The binder in this run covers a largely helical surface of a DUF3037 domain-containing protein from Eubacteriales, where aromatic and aliphatic side chains lie among charged ones and a neighboring loop offers exposed backbone.

The target sequence is: MYHIEYAALNYYHSPISDECLCIGVLFHNVTTGQRDFKYISNFQRFQAFDDEADVDFVKLYLRGIKEEIENSAFDKEFDLASYIRVYANEFRFSSVRTLSVNETENYVEDLSKIYLKYDLADYSGAI

The starting design is a 63-residue minibinder: EVILFVKFKFNGKERELKFKVEKKYAKKIEKELKQFIKKKKKIDNPEEFERFLRLIRKILFKQ

The two are predicted to dock like this:
């Protein structure tokens, strides 16, 4: 059994809005130490959600999170709750959520399809 | 906790990122960020932006 912690990354177009769009999901497999960050690759819905947003800036921001999470050594043992705590305002993580899965399950793919749905490059609209 | 603002130029436009820090470390973190930003020129390419973010997060997580 893998013990998975994860948090959704949400984008807020205004500091006073209750409305947000989920644009990424951060995963930490507590059992293995594996970390993954999956984010949207089709920005059509994002641009409709906030037509004043600088999409190039957002793309680089998301890529930077992915590089840090998946490819960087952390000075301390990685703690998901501590990592997401520093994000504020336009880019906010959900609380930490947990899941136990069989070691044969692709939890990154499964949860990413739930949270990001139509914004993934591998999504097929024919289904 | 307090929110620190990191202001910079990206593709010729003023941009702002906001981070939560513990109040007791805020002055020290702000000083390190100001020194880092003072050394930084404008950010107009992806590689410079990724390095900029990585260094900011390194400063934030040292605490």
């Amino acid at each position: 059994m893998y013990h998975i912690e994860y948090a959704a990354l949400n984008y807020y177009h205004s500091p006073i809005s209750d409305e947000c769009l989920c644009i990424g999901v951060l995963f930490h497999n507590v059992t293995t130490g594996q970390r993954d960050f999956k984010y949207i690759s089709n920005f059509q819905r994002f641009q409709a959600f906030d037509d004043e947003a600088d999409v190039d800036f957002v793309k680089l921001y998301l890529r930077g999170i992915k590089e840090e999470i998946e490819n960087s050594a952390f000075d301390k043992e990685f703690d998901l709750a501590s990592y997401i705590r520093v994000y504020a305002n336009e880019f906010r993580f959900s609380s930490v959520r947990t899941l136990s899965v069989n070691e044969t399950e692709n939890y990154v793919e499964d949860l990413s399809k739930i949270y990001l749905k139509y914004d993934l490059a591998d999504y097929s609209g024919a289904i | 906790e307090v929110i620190l603002f990191v202001k910079f130029k990206f593709n010729g436009k003023e941009r702002e990122l906001k981070f939560k820090v513990e109040k007791k470390y805020a002055k020290k973190i702000e000083k390190e960020l100001k020194q880092f930003i003072k050394k930084k020129k404008k950010i107009d390419n992806p590689e410079e932006f990724e390095r900029f973010l990585r260094l900011i997060r390194k400063i934030l997580f040292k605490q």

The binder meets this surface mainly through two strands and its second helix. Every structure here is predicted, and every outcome comes from comparing computed interface scores, with nothing measured. Each variant is built on the best design so far, the incumbent.

The first variant changes phenylalanine 5 to glutamate and glutamate 50 to leucine. Phe5, on the first strand, has no lasting contact with the target, while Glu50, on the second helix, forms a salt bridge with target Arg63. Predicted affinity is higher, and both changes stay. Glu5 finds no partner either, but Leu50 rests against Arg63, and binder Arg57 gains a hydrogen bond to the backbone of target Gly64. The hydrocarbon stem of an arginine may suit leucine, though either change could be responsible.

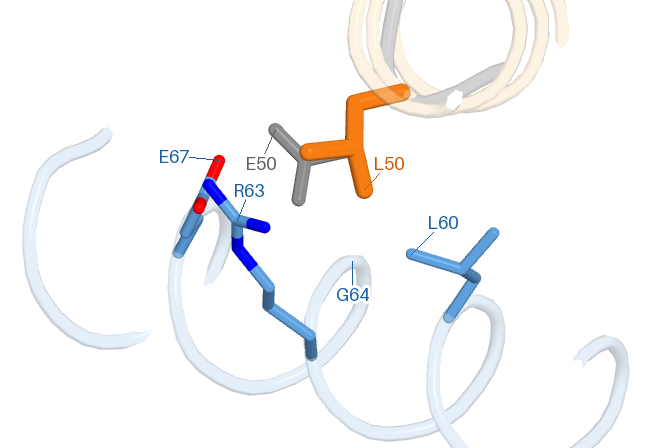
Glutamate 50 to leucine, with the old side chain in gray, the new one in orange, and target Leu60, Arg63, Gly64 and Glu67 in blue. In every panel, a dashed line is a polar contact in that particular model; the description keeps to bonds found in a majority of the models.

Next come phenylalanine 19 to tyrosine and glutamine 63 to leucine. Phe19, on the second strand, grazes target Tyr61, Val86 and Ala88, and the binder's terminal Gln63 has no regular partner. The score is about level, so the incumbent stands. Tyr19 settles against Val86 and Leu63 stays free; the firmer contact brings no evident gain in this pairing.

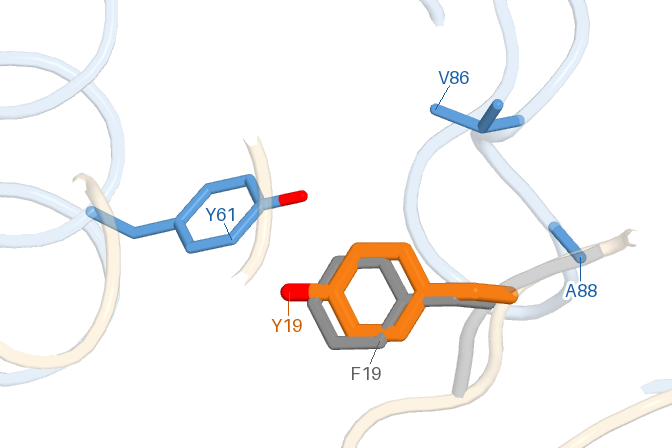
Phenylalanine 19 to tyrosine, beside target Tyr61, Val86 and Ala88.

Glutamate 1 to histidine is paired with phenylalanine 8 to valine. Glu1, at the start of the chain, makes a salt bridge with target Arg85, and first-strand Phe8 lies against target Phe57. The calculation strongly disfavors the pair. The binder can no longer be placed reliably, so there are no new contacts to read. Losing a charge pair and an aromatic contact together may be too much.

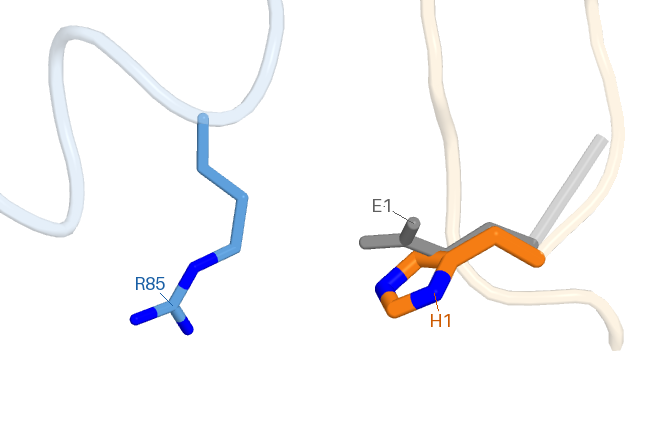
Glutamate 1 to histidine, with target Arg85.

Another variant takes arginine 15 to tryptophan and glutamate 47 to leucine. From the second strand, Arg15 leans on target Phe57 and forms a salt bridge with target Asp54; on the helix, Glu47 pairs with target Arg63. Predicted affinity is far lower. Again the model finds no trustworthy placement, plausibly because two salt bridges disappear at once.

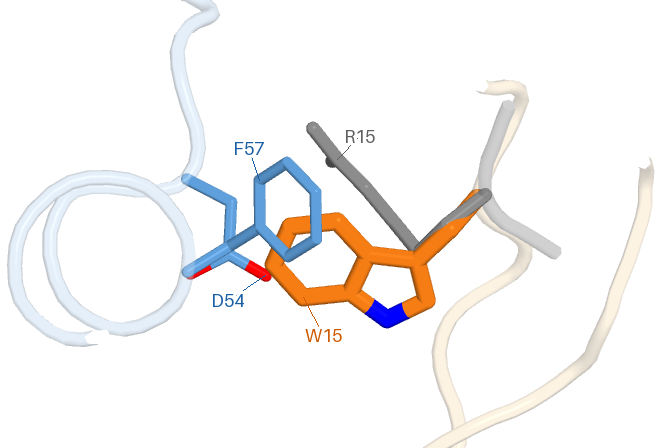
Arginine 15 to tryptophan, overlaid on the earlier design's pose, with target Asp54 and Phe57.

Phenylalanine 19 to tyrosine returns, now with leucine 17 to isoleucine on the same strand. Leu17 touches target Phe57 and Tyr61, and Phe19 has only its glancing contacts. This variant is superior by the score and becomes the incumbent. Ile17 keeps both aromatic partners, and Tyr19 again meets target Val86. Since the tyrosine brought no gain earlier, the benefit probably involves isoleucine, alone or in combination. Its beta-branched side chain generally suits a strand.

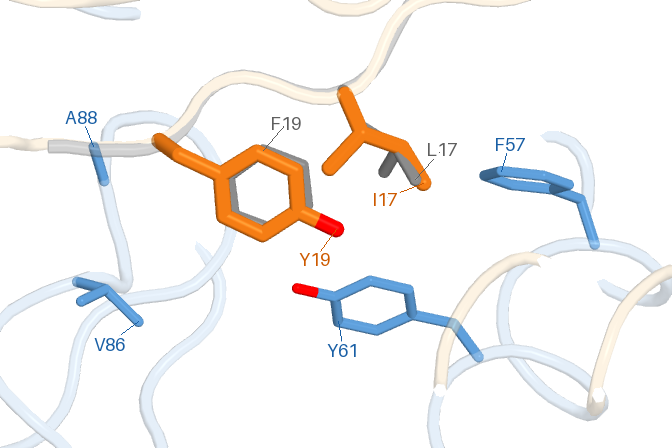
Leucine 17 to isoleucine and phenylalanine 19 to tyrosine, with target Phe57, Tyr61, Val86 and Ala88.

On the second helix, phenylalanine 49 to serine comes with leucine 60 to phenylalanine. Phe49 covers target Phe57 and Leu60, while the binder's own Leu60 contacts target Val86. The calculation disfavors the variant. Ser49 only brushes target Leu60, and Phe60 hardly reaches Val86. Binder Leu53 also loses target Tyr61, and binder Arg57 its hydrogen bond to target Tyr87. Serine is probably too small and polar for this patch, and the new ring may fit poorly.

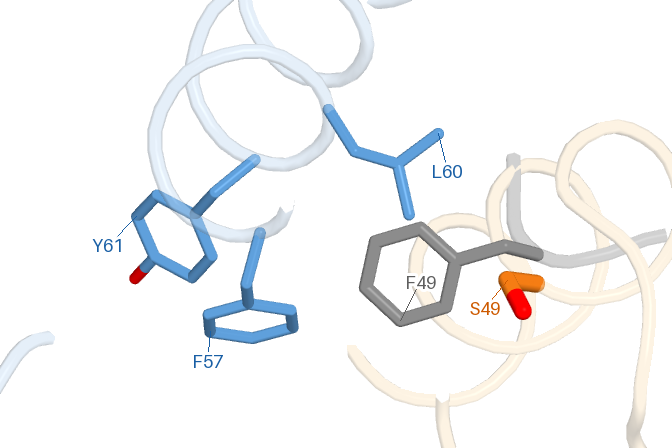
Phenylalanine 49 to serine, facing target Phe57, Leu60 and Tyr61.

Lysine 18 to serine is tried alone. In the second strand, Lys18 lies against target Asn89. Predicted affinity is higher, and the serine is kept. It hydrogen-bonds to Asn89 and nestles against target Ala88, which binder Ile3 now contacts too. A short polar side chain seems to let the strand sit more snugly along this target loop.

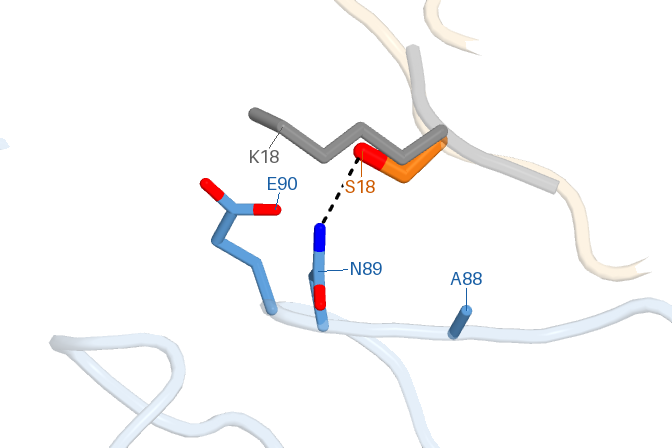
Lysine 18 to serine, alongside target Ala88, Asn89 and Glu90.

Phenylalanine 61 to leucine alters the far end of the second helix, where the ring touches target Tyr83 and Val86. The change is favored by the calculation and carried forward. Leu61 contacts target Phe74 and Tyr83. Although binder Ile3 loses its new contact, binder Leu50, Arg54 and Arg57 gain packing against target Gly64, Glu68 and Tyr83, respectively. The smaller side chain may allow the whole helix to seat better.

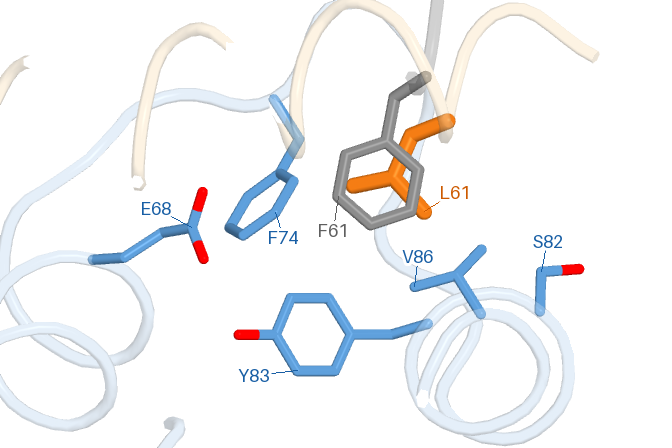
Phenylalanine 61 to leucine, among target Glu68, Phe74, Ser82, Tyr83 and Val86.

The next pair is tyrosine 19 to valine and arginine 54 to lysine. Tyr19 rests on target Val86, and helical Arg54 on target Glu68. By the score, the result is inferior. Val19 only skims Val86 and target Ala88, and binder Ile17 loses both aromatic partners. Lys54 hydrogen-bonds to target Ser72, and there are gains elsewhere, but these apparently cannot offset the looser strand packing.

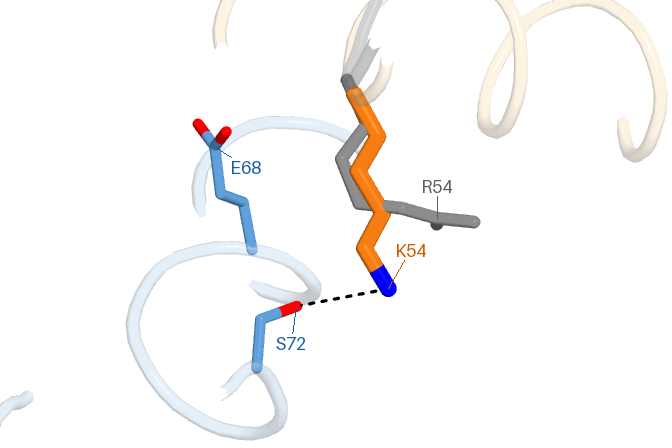
Arginine 54 to lysine, with target Glu68 and Ser72.

Isoleucine 3 to tyrosine is combined with glutamate 47 to lysine. First-strand Ile3 lightly touches target Ala88 and Asn89. Glu47 bridges to target Arg63 but also sits near the like-charged target Glu67. Predicted affinity comes out lower. Tyr3 presses on Ala88, Lys47 has no steady partner, and binder Arg54 loses its packing with target Glu68. The attraction to Arg63 may matter more than any repulsion from Glu67.

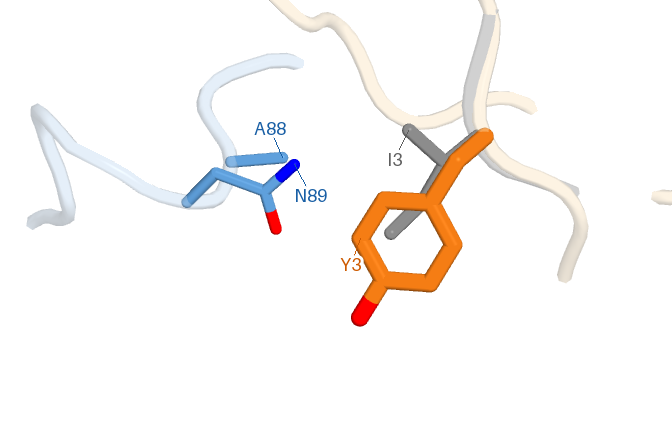
Isoleucine 3 to tyrosine, near target Ala88 and Asn89.

Glutamate 47 to leucine appears again, with lysine 58 to tyrosine farther along the helix. Glu47 holds its salt bridge to target Arg63, and Lys58 just reaches target Asp75. The pair is disfavored. Tyr58 both contacts and hydrogen-bonds to Asp75, but Leu47 merely grazes Arg63, and binder Leu50 comes away from target Gly64. The missing salt bridge is a likely cost.

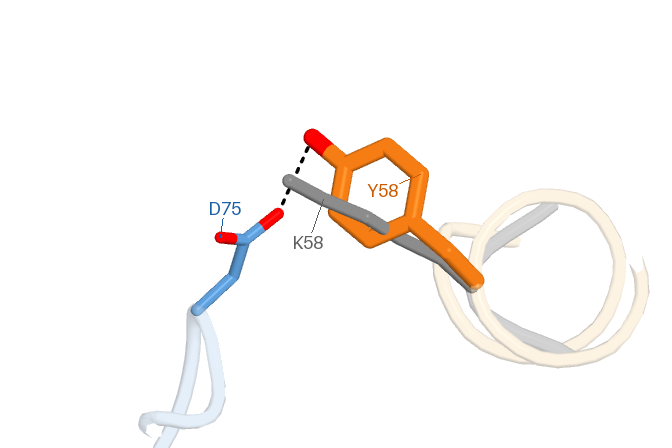
Lysine 58 to tyrosine, with target Asp75.

Glutamate 1 to tyrosine and arginine 15 to valine replace the salt-bridge partners of target Arg85 and Asp54, respectively. This variant is inferior to the incumbent by the score. Tyr1 lies along Arg85, Val15 retains only the contact with target Phe57, and binder Lys13 takes over the bridge to Asp54. Binder Phe8, Leu50 and Arg57 all lose packing, which suggests a loosening that the substitute bridge does not repair.

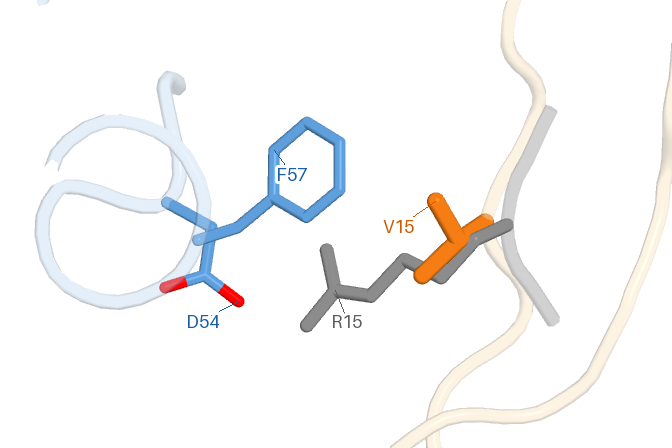
Arginine 15 to valine, beside target Asp54 and Phe57.

In the strands, phenylalanine 10 to tyrosine accompanies lysine 20 to tryptophan. Phe10 contacts target Leu60; Lys20 lies over target Val86 and Ala88 and shares a backbone hydrogen bond with Val86. Predicted affinity is lower. Both new residues keep the same interactions, so the contacts leave the drop unexplained.

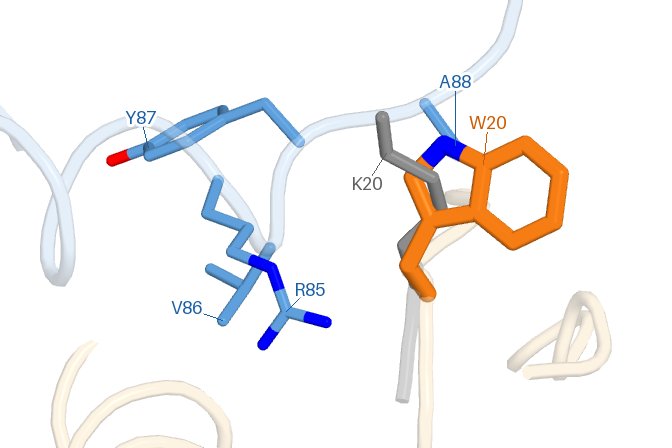
Lysine 20 to tryptophan, with target Arg85, Val86, Tyr87 and Ala88.

Lysine 20 to methionine is tried with arginine 57 to histidine. Lys20 has the contacts just described, while helical Arg57 forms a salt bridge with target Glu68 and touches target Tyr83 and Tyr87. The calculation favors this variant, making it the incumbent. Met20 preserves the lysine's interactions, and His57 hydrogen-bonds to Glu68 while staying against Tyr87. Binder Leu50 shifts from target Gly64 to Leu60, and binder Ile3 and Phe49 pick up target Ala88 and Tyr61, respectively. Better nonpolar packing may explain the gain, but the credit cannot be divided.

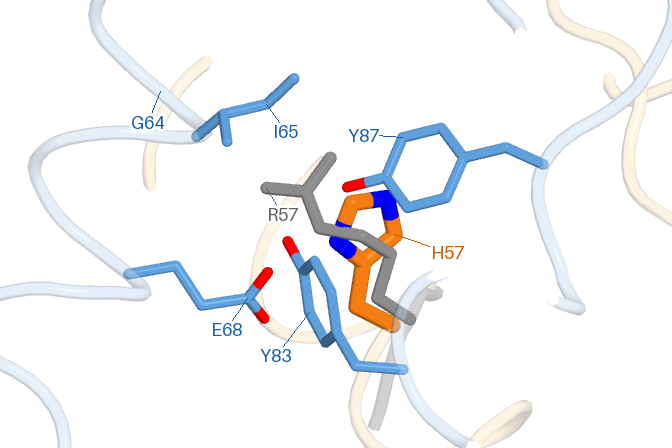
Arginine 57 to histidine, among target Gly64, Ile65, Glu68, Tyr83 and Tyr87.

Two helix changes follow, glutamate 47 to tyrosine and phenylalanine 49 to tyrosine. Glu47 pairs with target Arg63, and Phe49 now spans target Phe57, Leu60 and Tyr61. Predicted affinity is much lower. Tyr49 keeps those neighbors, but Tyr47 makes no stable contact, and binder Pro46, Leu50 and Leu53 lose their hold on the same hydrophobic patch. The broken salt bridge and a hydroxyl in nonpolar surroundings could both contribute.

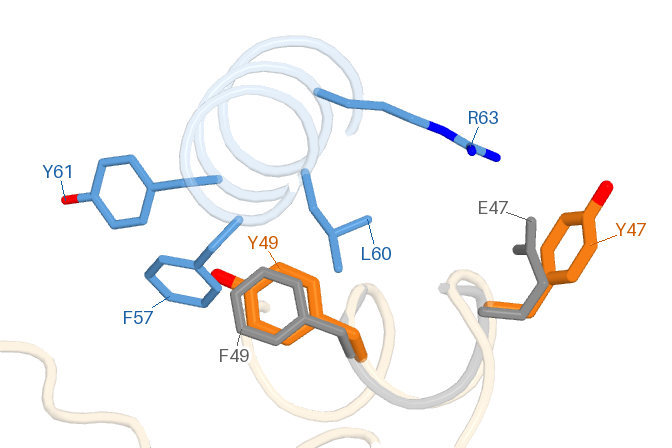
Phenylalanine 49 to tyrosine and glutamate 47 to tyrosine, with target Phe57, Leu60, Tyr61 and Arg63.

On the first strand, glutamate 5 to aspartate joins phenylalanine 8 to isoleucine. Glu5 has no consistent partner, and Phe8 touches target Phe57. The score is essentially unchanged, and neither change is adopted. Asp5 brushes target Asn89, while Ile8 keeps only a faint contact with Phe57. A ring at position 8 therefore looks dispensable here, a caution against blaming valine alone for the earlier large loss.

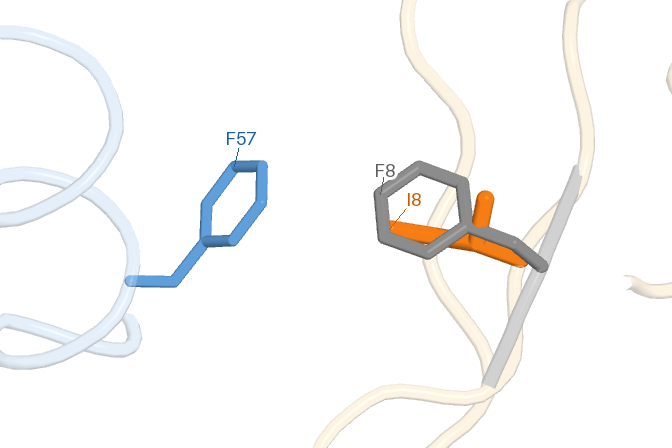
Phenylalanine 8 to isoleucine, next to target Phe57.

Glutamate 1 to serine is paired with proline 46 to asparagine. By now Glu1 scarcely meets target Arg85, while Pro46, early in the second helix, sits on target Leu60. The variant is superior by the score, and both changes are kept. Ser1 has no settled contact, and Asn46 still sits on Leu60, so the contacts offer no clear reason for the gain.

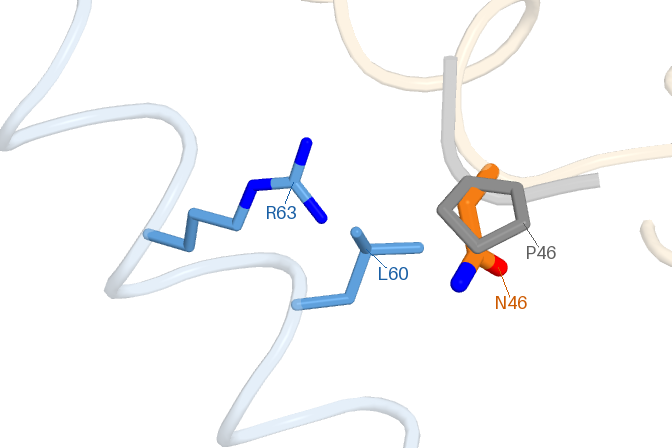
Proline 46 to asparagine, with target Leu60 and Arg63.

That variant is the best of the run, with a confidently modelled interface and a predicted affinity far higher than the starting design's. It carries Ser1, Glu5, Ile17, Ser18, Tyr19, Met20, Asn46, Leu50, His57 and Leu61.

Its sequence is: SVILEVKFKFNGKEREISYMVEKKYAKKIEKELKQFIKKKKKIDNNEEFLRFLRLIHKILLKQ

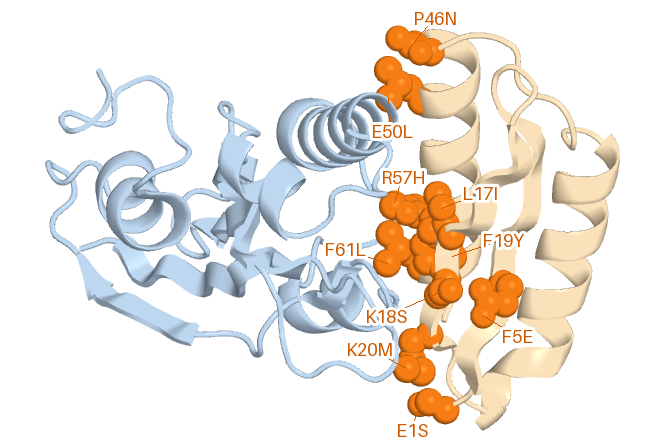
The final complex, with the target in pale blue, the binder in pale orange and the side chains that differ from the start as orange spheres.

The predictions favor a binder that covers target Phe57, Leu60 and Tyr61 with nonpolar side chains, here chiefly Phe10, Ile17, Phe49, Leu50 and Leu53. Along target Val86 to Asn89, they favor a strand with a small hydrogen-bonding residue at binder position 18, an aromatic at 19, and methionine over tryptophan at 20, whose backbone bonds to the target. Farther along the binder's helix, leucine is preferred to phenylalanine at 61 and perhaps at 60, and histidine at 57 serves as a polar partner for target Glu68.

Around this core, the calculation favors keeping binder Arg15 opposite target Asp54 and binder Glu47 opposite target Arg63. Every variant that replaces either has lower predicted affinity, although each also carries a second change. The predictions likewise argue against serine or tyrosine at binder position 49, against shrinking position 19, and against giving up a salt bridge for a new aromatic contact at the edge.